# Side-chain substitutions in a minibinder against DNA polymerase III subunit delta

The target is DNA polymerase III subunit delta from Erysipelotrichaceae.

Target sequence: MDKAQLKKTQPVVYRTLSHALTSGRIAHAYMFAGPKSANTKNTALLFIQSLFCPHPDEDGFACQECDSCRRLAAHDAADVKWIEKERIKKNDIARLQEQFSTTAVERNGKRVYVLDRFDKATPDSSNALLKFLEEPGTSLFGILLVENAANTLTTIQSRCQLIQFRPGSIAYVKNALKDLTDEESADMLARAGYSFEEAAALVTDETYPLIREEAKVFFENMHRITAVYRMQREVFPAKGEHTTRQWVNVWLIWLLYYIKHSGRSDVRFEQKVALVAIVTETLDLLVRPVDLALCLDKVYARIRKAVNL

Starting binder sequence: DEELIEIYEGLRVQALALDDPDADPEAGIAALEAIRRRVRRASPRMPEDDRENFLARIRTIRRHQEALL

The predicted pose of the binder on its target:
Amino acid sequence: MDKAQLKKTQPVVYRTLSHALTSGRIAHAYMFAGPKSANTKNTALLFIQSLFCPHPDEDGFACQECDSCRRLAAHDAADVKWIEKERIKKNDIARLQEQFSTTAVERNGKRVYVLDRFDKATPDSSNALLKFLEEPGTSLFGILLVENAANTLTTIQSRCQLIQFRPGSIAYVKNALKDLTDEESADMLARAGYSFEEAAALVTDETYPLIREEAKVFFENMHRITAVYRMQREVFPAKGEHTTRQWVNVWLIWLLYYIKHSGRSDVRFEQKVALVAIVTETLDLLVRPVDLALCLDKVYARIRKAVNL
Amino acid sequence: DEELIEIYEGLRVQALALDDPDADPEAGIAALEAIRRRVRRASPRMPEDDRENFLARIRTIRRHQEALL
Repeated sequence: MDKAQLKKTQPVVYRTLSHALTSGRIAHAYMFAGPKSANTKNTALLFIQSLFCPHPDEDGFACQECDSCRRLAAHDAADVKWIEKERIKKNDIARLQEQFSTTAVERNGKRVYVLDRFDKATPDSSNALLKFLEEPGTSLFGILLVENAANTLTTIQSRCQLIQFRPGSIAYVKNALKDLTDEESADMLARAGYSFEEAAALVTDETYPLIREEAKVFFENMHRITAVYRMQREVFPAKGEHTTRQWVNVWLIWLLYYIKHSGRSDVRFEQKVALVAIVTETLDLLVRPVDLALCLDKVYARIRKAVNL
Repeated sequence: DEELIEIYEGLRVQALALDDPDADPEAGIAALEAIRRRVRRASPRMPEDDRENFLARIRTIRRHQEALL
């Protein structure tokens, strides 16, 4: 996320953060609330970079090119702690408190913590954080990333400046991708809820067209056991280089596209409905940490059952 | 190769059985062990990539079967 993209997609957020940066009135804690498509996490990085950058622009934002900005982007700064777990627990907050109570020496005394998925944190971790927020040190700043602020304790909300993000515009993401990829990829990735940065990273990777083609080939041949055999053996073997959540999601997204847009007369409407359900349920399951090979074997078995009625 | 296809299919069946509340976990363990024996017997003729893939999938399914006990 660069500042021009933030200004265009989140103008209220941009002005709010710019005002804080230029005035020097930085809250002790922020709550960035929005869906993943709103790109709250990369906006937090930009804001942190702006707190530490020696070369801010006239709106107060970081250059994103200096050594400080590069180290922060790589999560390679002792003064900034990221907790990016699926579920934040009490011990994660306790460790954070211990790390900051021992006081690391740094350039301007600023220390920042970022709690990703804080609305998924355990109740005990939320209560532990409340104690941390009630006694803020000078130059200690918190950023809590949530999808829905209402899913957090009201006592934590009252100690944070809420920064409400809008959902990412499908039209914006699609239009921004048009110079990087084809219209279908731009549309499908935007509708799947990817940010521009996430979708751009996918479509510029040389693996992307291979996975898209494998989804097409599988769809065209899914009545045959050899199609599933190819997926299990060659495309997504258990320890395969491309057997990752990222590429399995791309495969499922394109499989869904082909199922929905196919005019195949040998796929009945009831089969089409079942296939859409299987693929969408699997996409929802993959939001969580799962064993990918096991998840894939289940989806293949379900698809085989649905197409061989 | 028909034998490889049949082993992969057996693994898919056992993976799906993990979600079946009516499936007998001990029968599933026995079926998976039969697949492991078939893989072992075929190993001298089997491509190494397929053998490694089968063993990884067997280990994963076995771990989940044990959790059901």

All structures and binding outcomes here are predicted by computer rather than measured.

1. The substitution p.Leu4Ile alters a residue in binder helix 1 that rests against target Tyr229. Its predicted effect on binding is unfavorable, and the starting design remains the current lead. Ile4 still meets Tyr229, so the contacts do not explain the loss, though a beta-branched side chain may suit the helix less well.

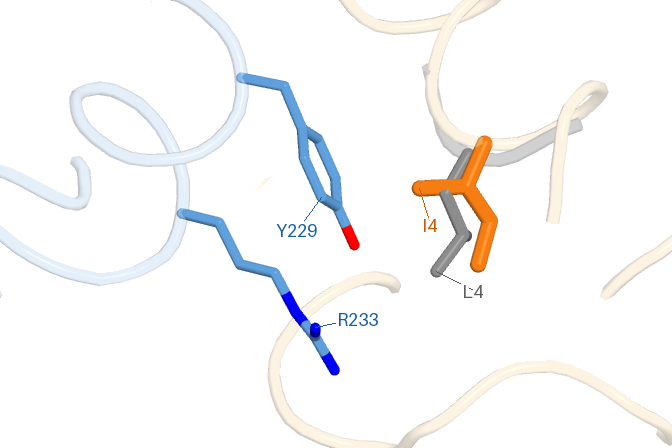
Close-up of p.Leu4Ile, with the old side chain gray, the new one orange, and target Tyr229 and Arg233 blue. These views use one predicted model apiece and draw its polar contacts as dashes; the text goes by what most predictions agree on, which may be fewer bonds.

2. In binder helix 3, p.Phe54Leu replaces an aromatic residue that makes no lasting contact with the target. Taken on its own, it appears to favor binding in the model, and it joins the current lead. Leu54 has no stable target partner either, so the benefit may come indirectly, through the binder's own packing.

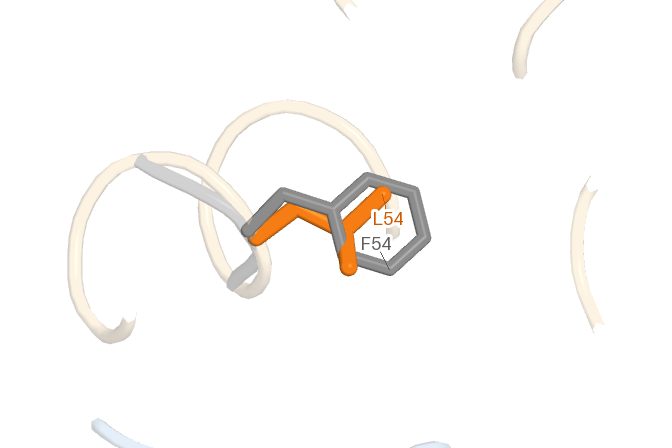
Close-up of p.Phe54Leu, with no target residue near enough to draw.

3. The substitution p.Ala15Leu enlarges a helix 1 residue lying against target Asp297. It sharply lowers predicted affinity and is dropped. The binder can no longer be placed reliably on the target, which suggests that this spot has room for a methyl group but not for leucine.

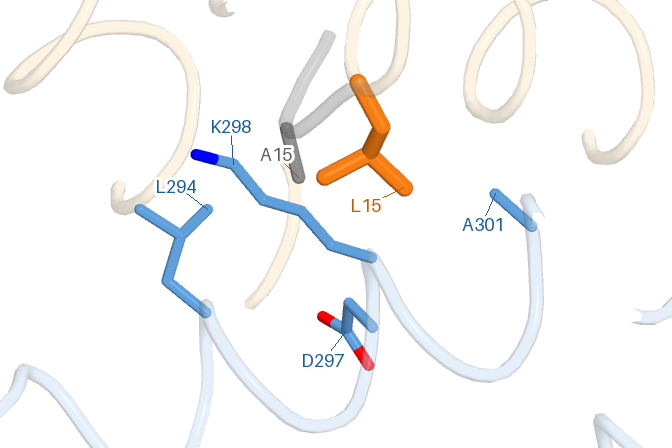
Close-up of p.Ala15Leu with target Leu294, Asp297, Lys298 and Ala301.

4. This step makes p.Ile5Phe + p.Arg57Ser. Binder Ile5, in helix 1, touches target Ile225 and Tyr229. Binder Arg57, in helix 3, forms a salt bridge with target Asp297 and hydrogen bonds to the target backbone at Gln232, Phe236 and Ala293. Modelled binding comes out far weaker than for the current lead, which stands. No dependable bound arrangement emerges. Losing the arginine's polar network is a plausible cause, but crowding by Phe5 cannot be excluded.

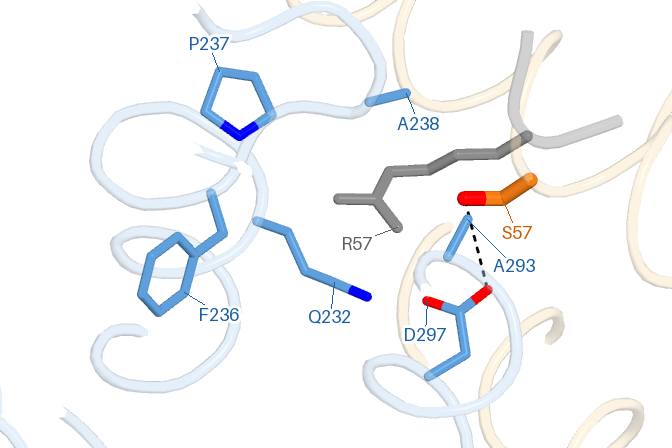
Close-up of p.Arg57Ser with target Gln232, Phe236, Ala293 and Asp297.

5. In helix 3, p.Ala56Asp puts a carboxylate where alanine only grazes target Ala238. Adding it is expected to make binding tighter, and it is carried forward. Asp56 lies against target Lys239, whose positive charge probably complements the new acid.

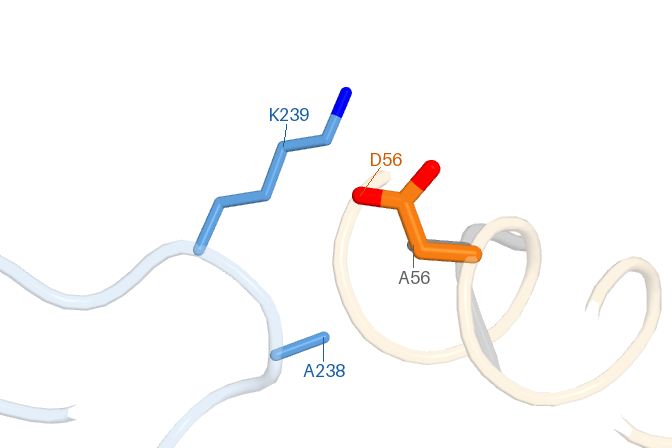
Close-up of p.Ala56Asp with target Ala238 and Lys239.

6. The pair p.Glu2Ala + p.Leu54Val changes residues in helices 1 and 3, neither in sustained contact with the target. The computed verdict on binding is favorable, and both enter the current lead. Neither new residue engages the target consistently. An effect on the binder's fold is possible, but the gain cannot be assigned to either substitution.

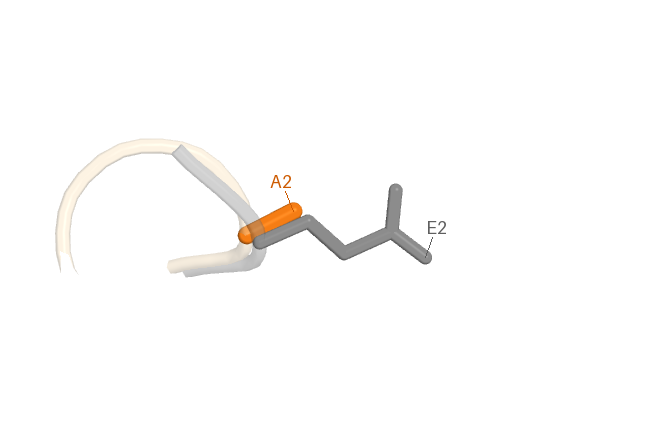
Close-up of p.Glu2Ala, with no target residue within drawing range.

7. The substitution p.Arg12Val shortens a helix 1 residue that contacts target Val228, Gln232, Asp297 and Tyr300 and forms a hydrogen bond to Gln232. By itself, it is predicted to disfavor binding strongly, and it is set aside. Val12 reaches only target Asp297 and Ala301. The site seems to need arginine's length and hydrogen bond donors, both of which valine lacks.

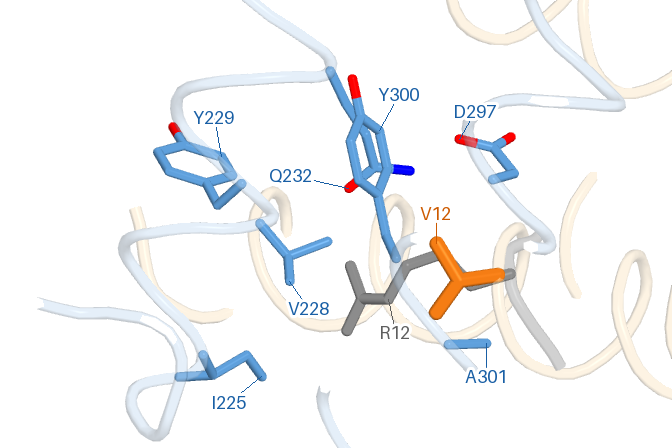
Close-up of p.Arg12Val with target Val228, Gln232, Asp297, Tyr300 and Ala301.

8. In helix 3, p.Asn53Gln lengthens an amide that touches target Pro237 and forms hydrogen bonds to the target backbone at Gln232 and Ala238. It lowers computed affinity, so asparagine stays. Gln53 keeps those bonds, but binder Asp56 loses target Ala238 and binder Thr60 loses target Asp291. Accommodating the extra methylene may displace neighboring side chains.

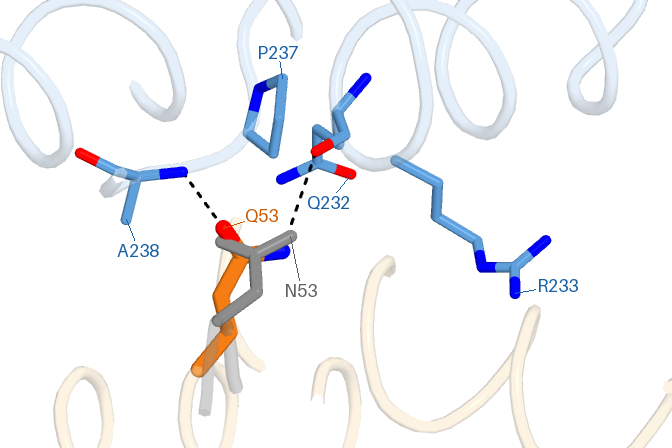
Close-up of p.Asn53Gln with target Gln232, Pro237 and Ala238.

9. The substitution p.Asn53Ser shortens the same backbone-binding residue. Predicted binding comes out weaker than for the current lead, and asparagine again stays. Ser53 merely brushes target Ala238, and the hydrogen bonds disappear. Together with the previous step, this suggests that the site selects for both an amide and a particular reach.

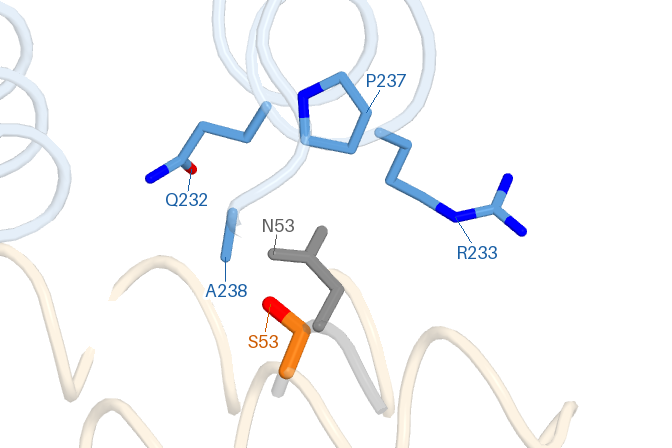
Close-up of p.Asn53Ser with target Gln232, Pro237 and Ala238.

10. Helix 1 receives p.Tyr8Gln + p.Leu16Met. Binder Tyr8 lies against target Tyr229, Gln232 and Arg233, with a backbone hydrogen bond to Gln232, while binder Leu16 meets target Ala301, Arg302 and Lys305. The pair is expected to weaken binding and is not kept. Gln8 only skims the tyrosine's partners, and Met16 trades target Lys305 for Lys298. Loss of the ring's broad surface may matter, although this step does not separate the two effects.

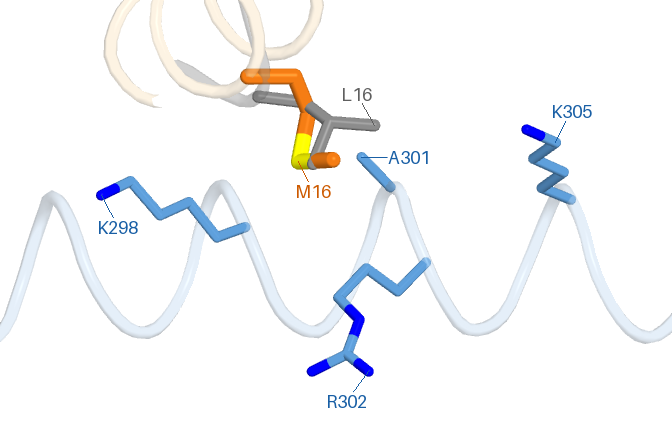
Close-up of p.Leu16Met with target Lys298, Ala301, Arg302 and Lys305.

11. In helix 3, p.Ile61Leu moves the branch point of a side chain in glancing contact with target Leu294. The prediction for binding is unfavorable, and isoleucine is retained. Leu61 makes the same faint contact, which leaves the result unexplained locally. Elsewhere, contacts shift and binder Arg12 loses target Asp297, perhaps reflecting altered helix packing.

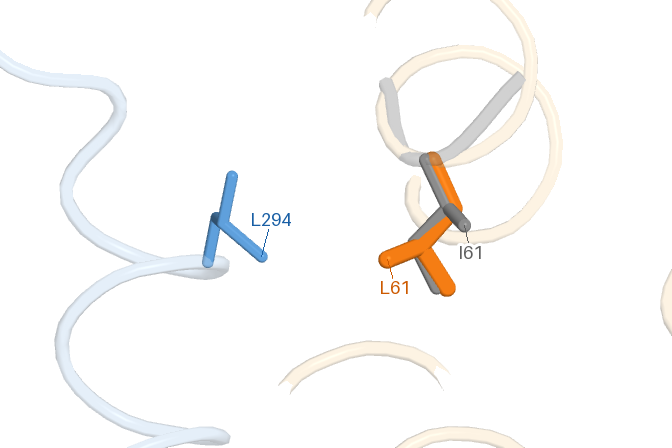
Close-up of p.Ile61Leu with target Leu294.

12. The substitution p.Tyr8Glu puts an acid in place of the helix 1 ring that meets target Tyr229, Gln232 and Arg233. Alone, it appears to disfavor modelled binding greatly, and it is discarded. Glu8 still touches Tyr229 and gains a salt bridge with Arg233, but neither it nor binder Arg12 now nestles against Gln232. A charge pair apparently cannot replace the aromatic surface.

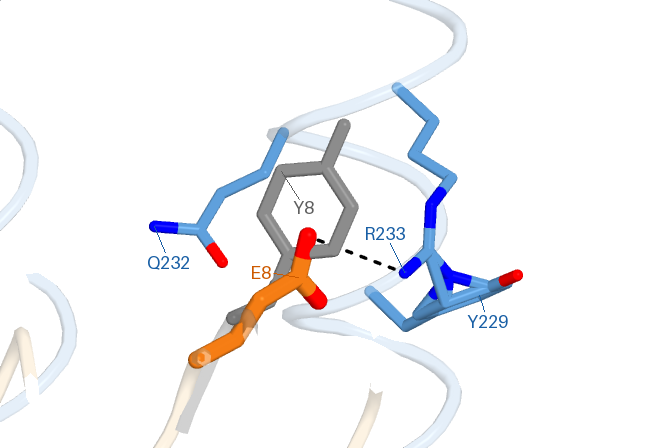
Close-up of p.Tyr8Glu with target Tyr229, Gln232 and Arg233.

13. In helix 1, p.Asp19Phe exchanges an acid paired with target Lys298 for an aromatic ring. It lowers predicted affinity steeply, leaving the current lead in place. Phe19 contacts target Leu294 and Lys298 but cannot form the salt bridge. Charge complementarity seems worth more here than added hydrophobic surface.

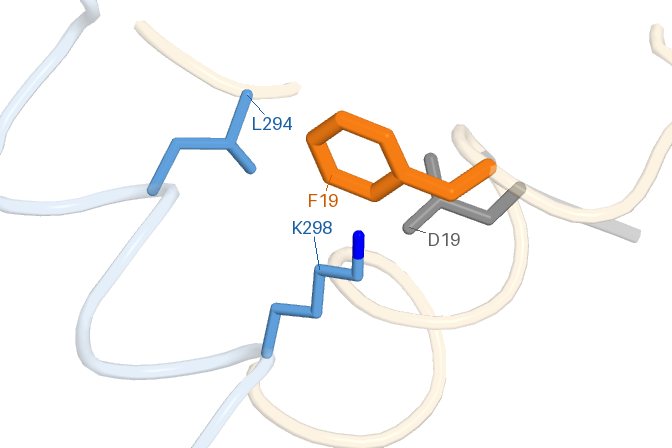
Close-up of p.Asp19Phe with target Leu294 and Lys298.

14. At the binder's N-terminal loop, p.Asp1Trp replaces a residue that scarcely reaches target Tyr229. Computed binding is weaker than for the current lead, so aspartate remains. Trp1 finds no lasting partner, and binder Ile5 loses target Ile225. The bulky ring may disturb the start of helix 1.

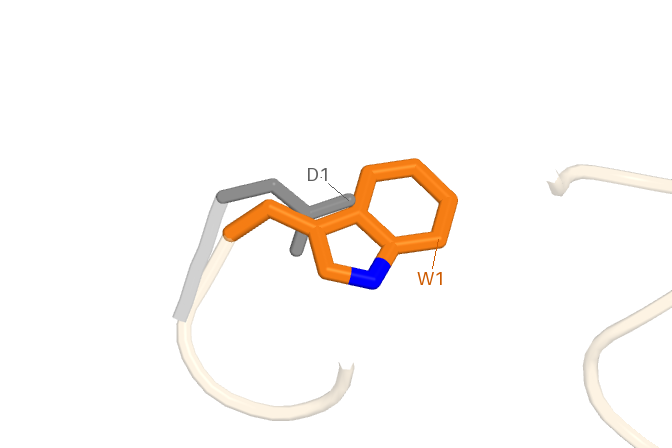
Close-up of p.Asp1Trp, with no target residue close enough to show.

15. Helix 3 receives p.Asp50Gln + p.Arg63Ala. Binder Asp50 forms a salt bridge with target Arg233, whereas binder Arg63 has no persistent target contact in the current lead. Adding the pair is expected to make binding much weaker, and it is rejected. Gln50 touches Arg233 without the charge pair, binder Tyr8 loses that arginine, and Ala63 has no stable target partner. The lost salt bridge is the likelier cause, though neither substitution is tested alone.

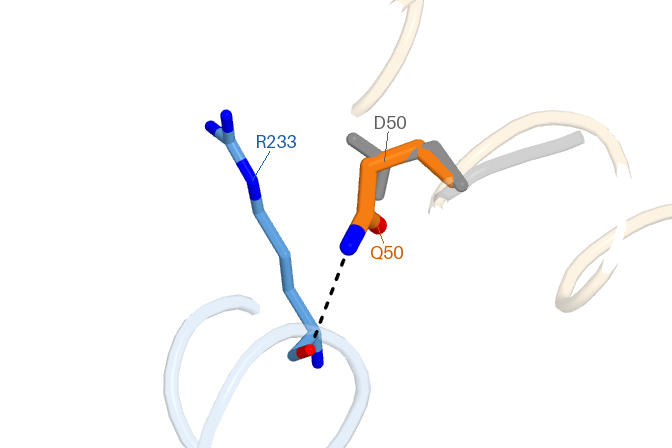
Close-up of p.Asp50Gln with target Arg233.

The best design overall is the lead from step 6: DAELIEIYEGLRVQALALDDPDADPEAGIAALEAIRRRVRRASPRMPEDDRENVLDRIRTIRRHQEALL

It differs from the start by p.Glu2Ala + p.Phe54Val + p.Ala56Asp and is predicted to bind far better, with a confidently modelled interface. Of these residues, only Asp56 consistently engages the target, touching Ala238 and forming a salt bridge with Lys239.

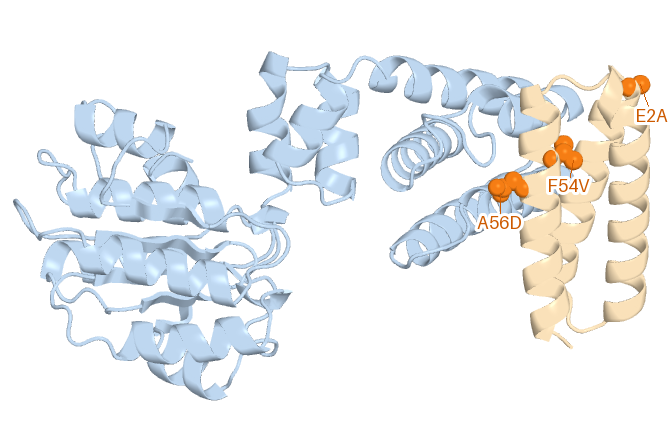
The final complex, with the target pale blue, the binder pale orange, and side chains that differ from the start as orange spheres.

The predictions favor a binder that presents helices 1 and 3 to this target. On helix 1, they favor an aromatic ring at position 8 against target Tyr229, Gln232 and Arg233, a long hydrogen bond donor at 12, a small residue at 15, and an acid at 19 facing target Lys298. Aliphatic side chains at binder positions 4, 5, 16 and 18 supply the surrounding packing.

On helix 3, they favor asparagine at 53 for the target backbone and an acid at 56 for target Lys239. Binder Asp50 and Arg57, opposite target Arg233 and Asp297, also seem worth keeping, although that evidence comes from paired substitutions. Away from the main contacts, the predictions prefer an aliphatic residue to phenylalanine at binder position 54, and isoleucine to leucine at 61. They disfavor bulk at 1 or 15, a change of reach at 12 or 53, loss of the ring at 8, and removal of the acids that pair with the target's basic side chains.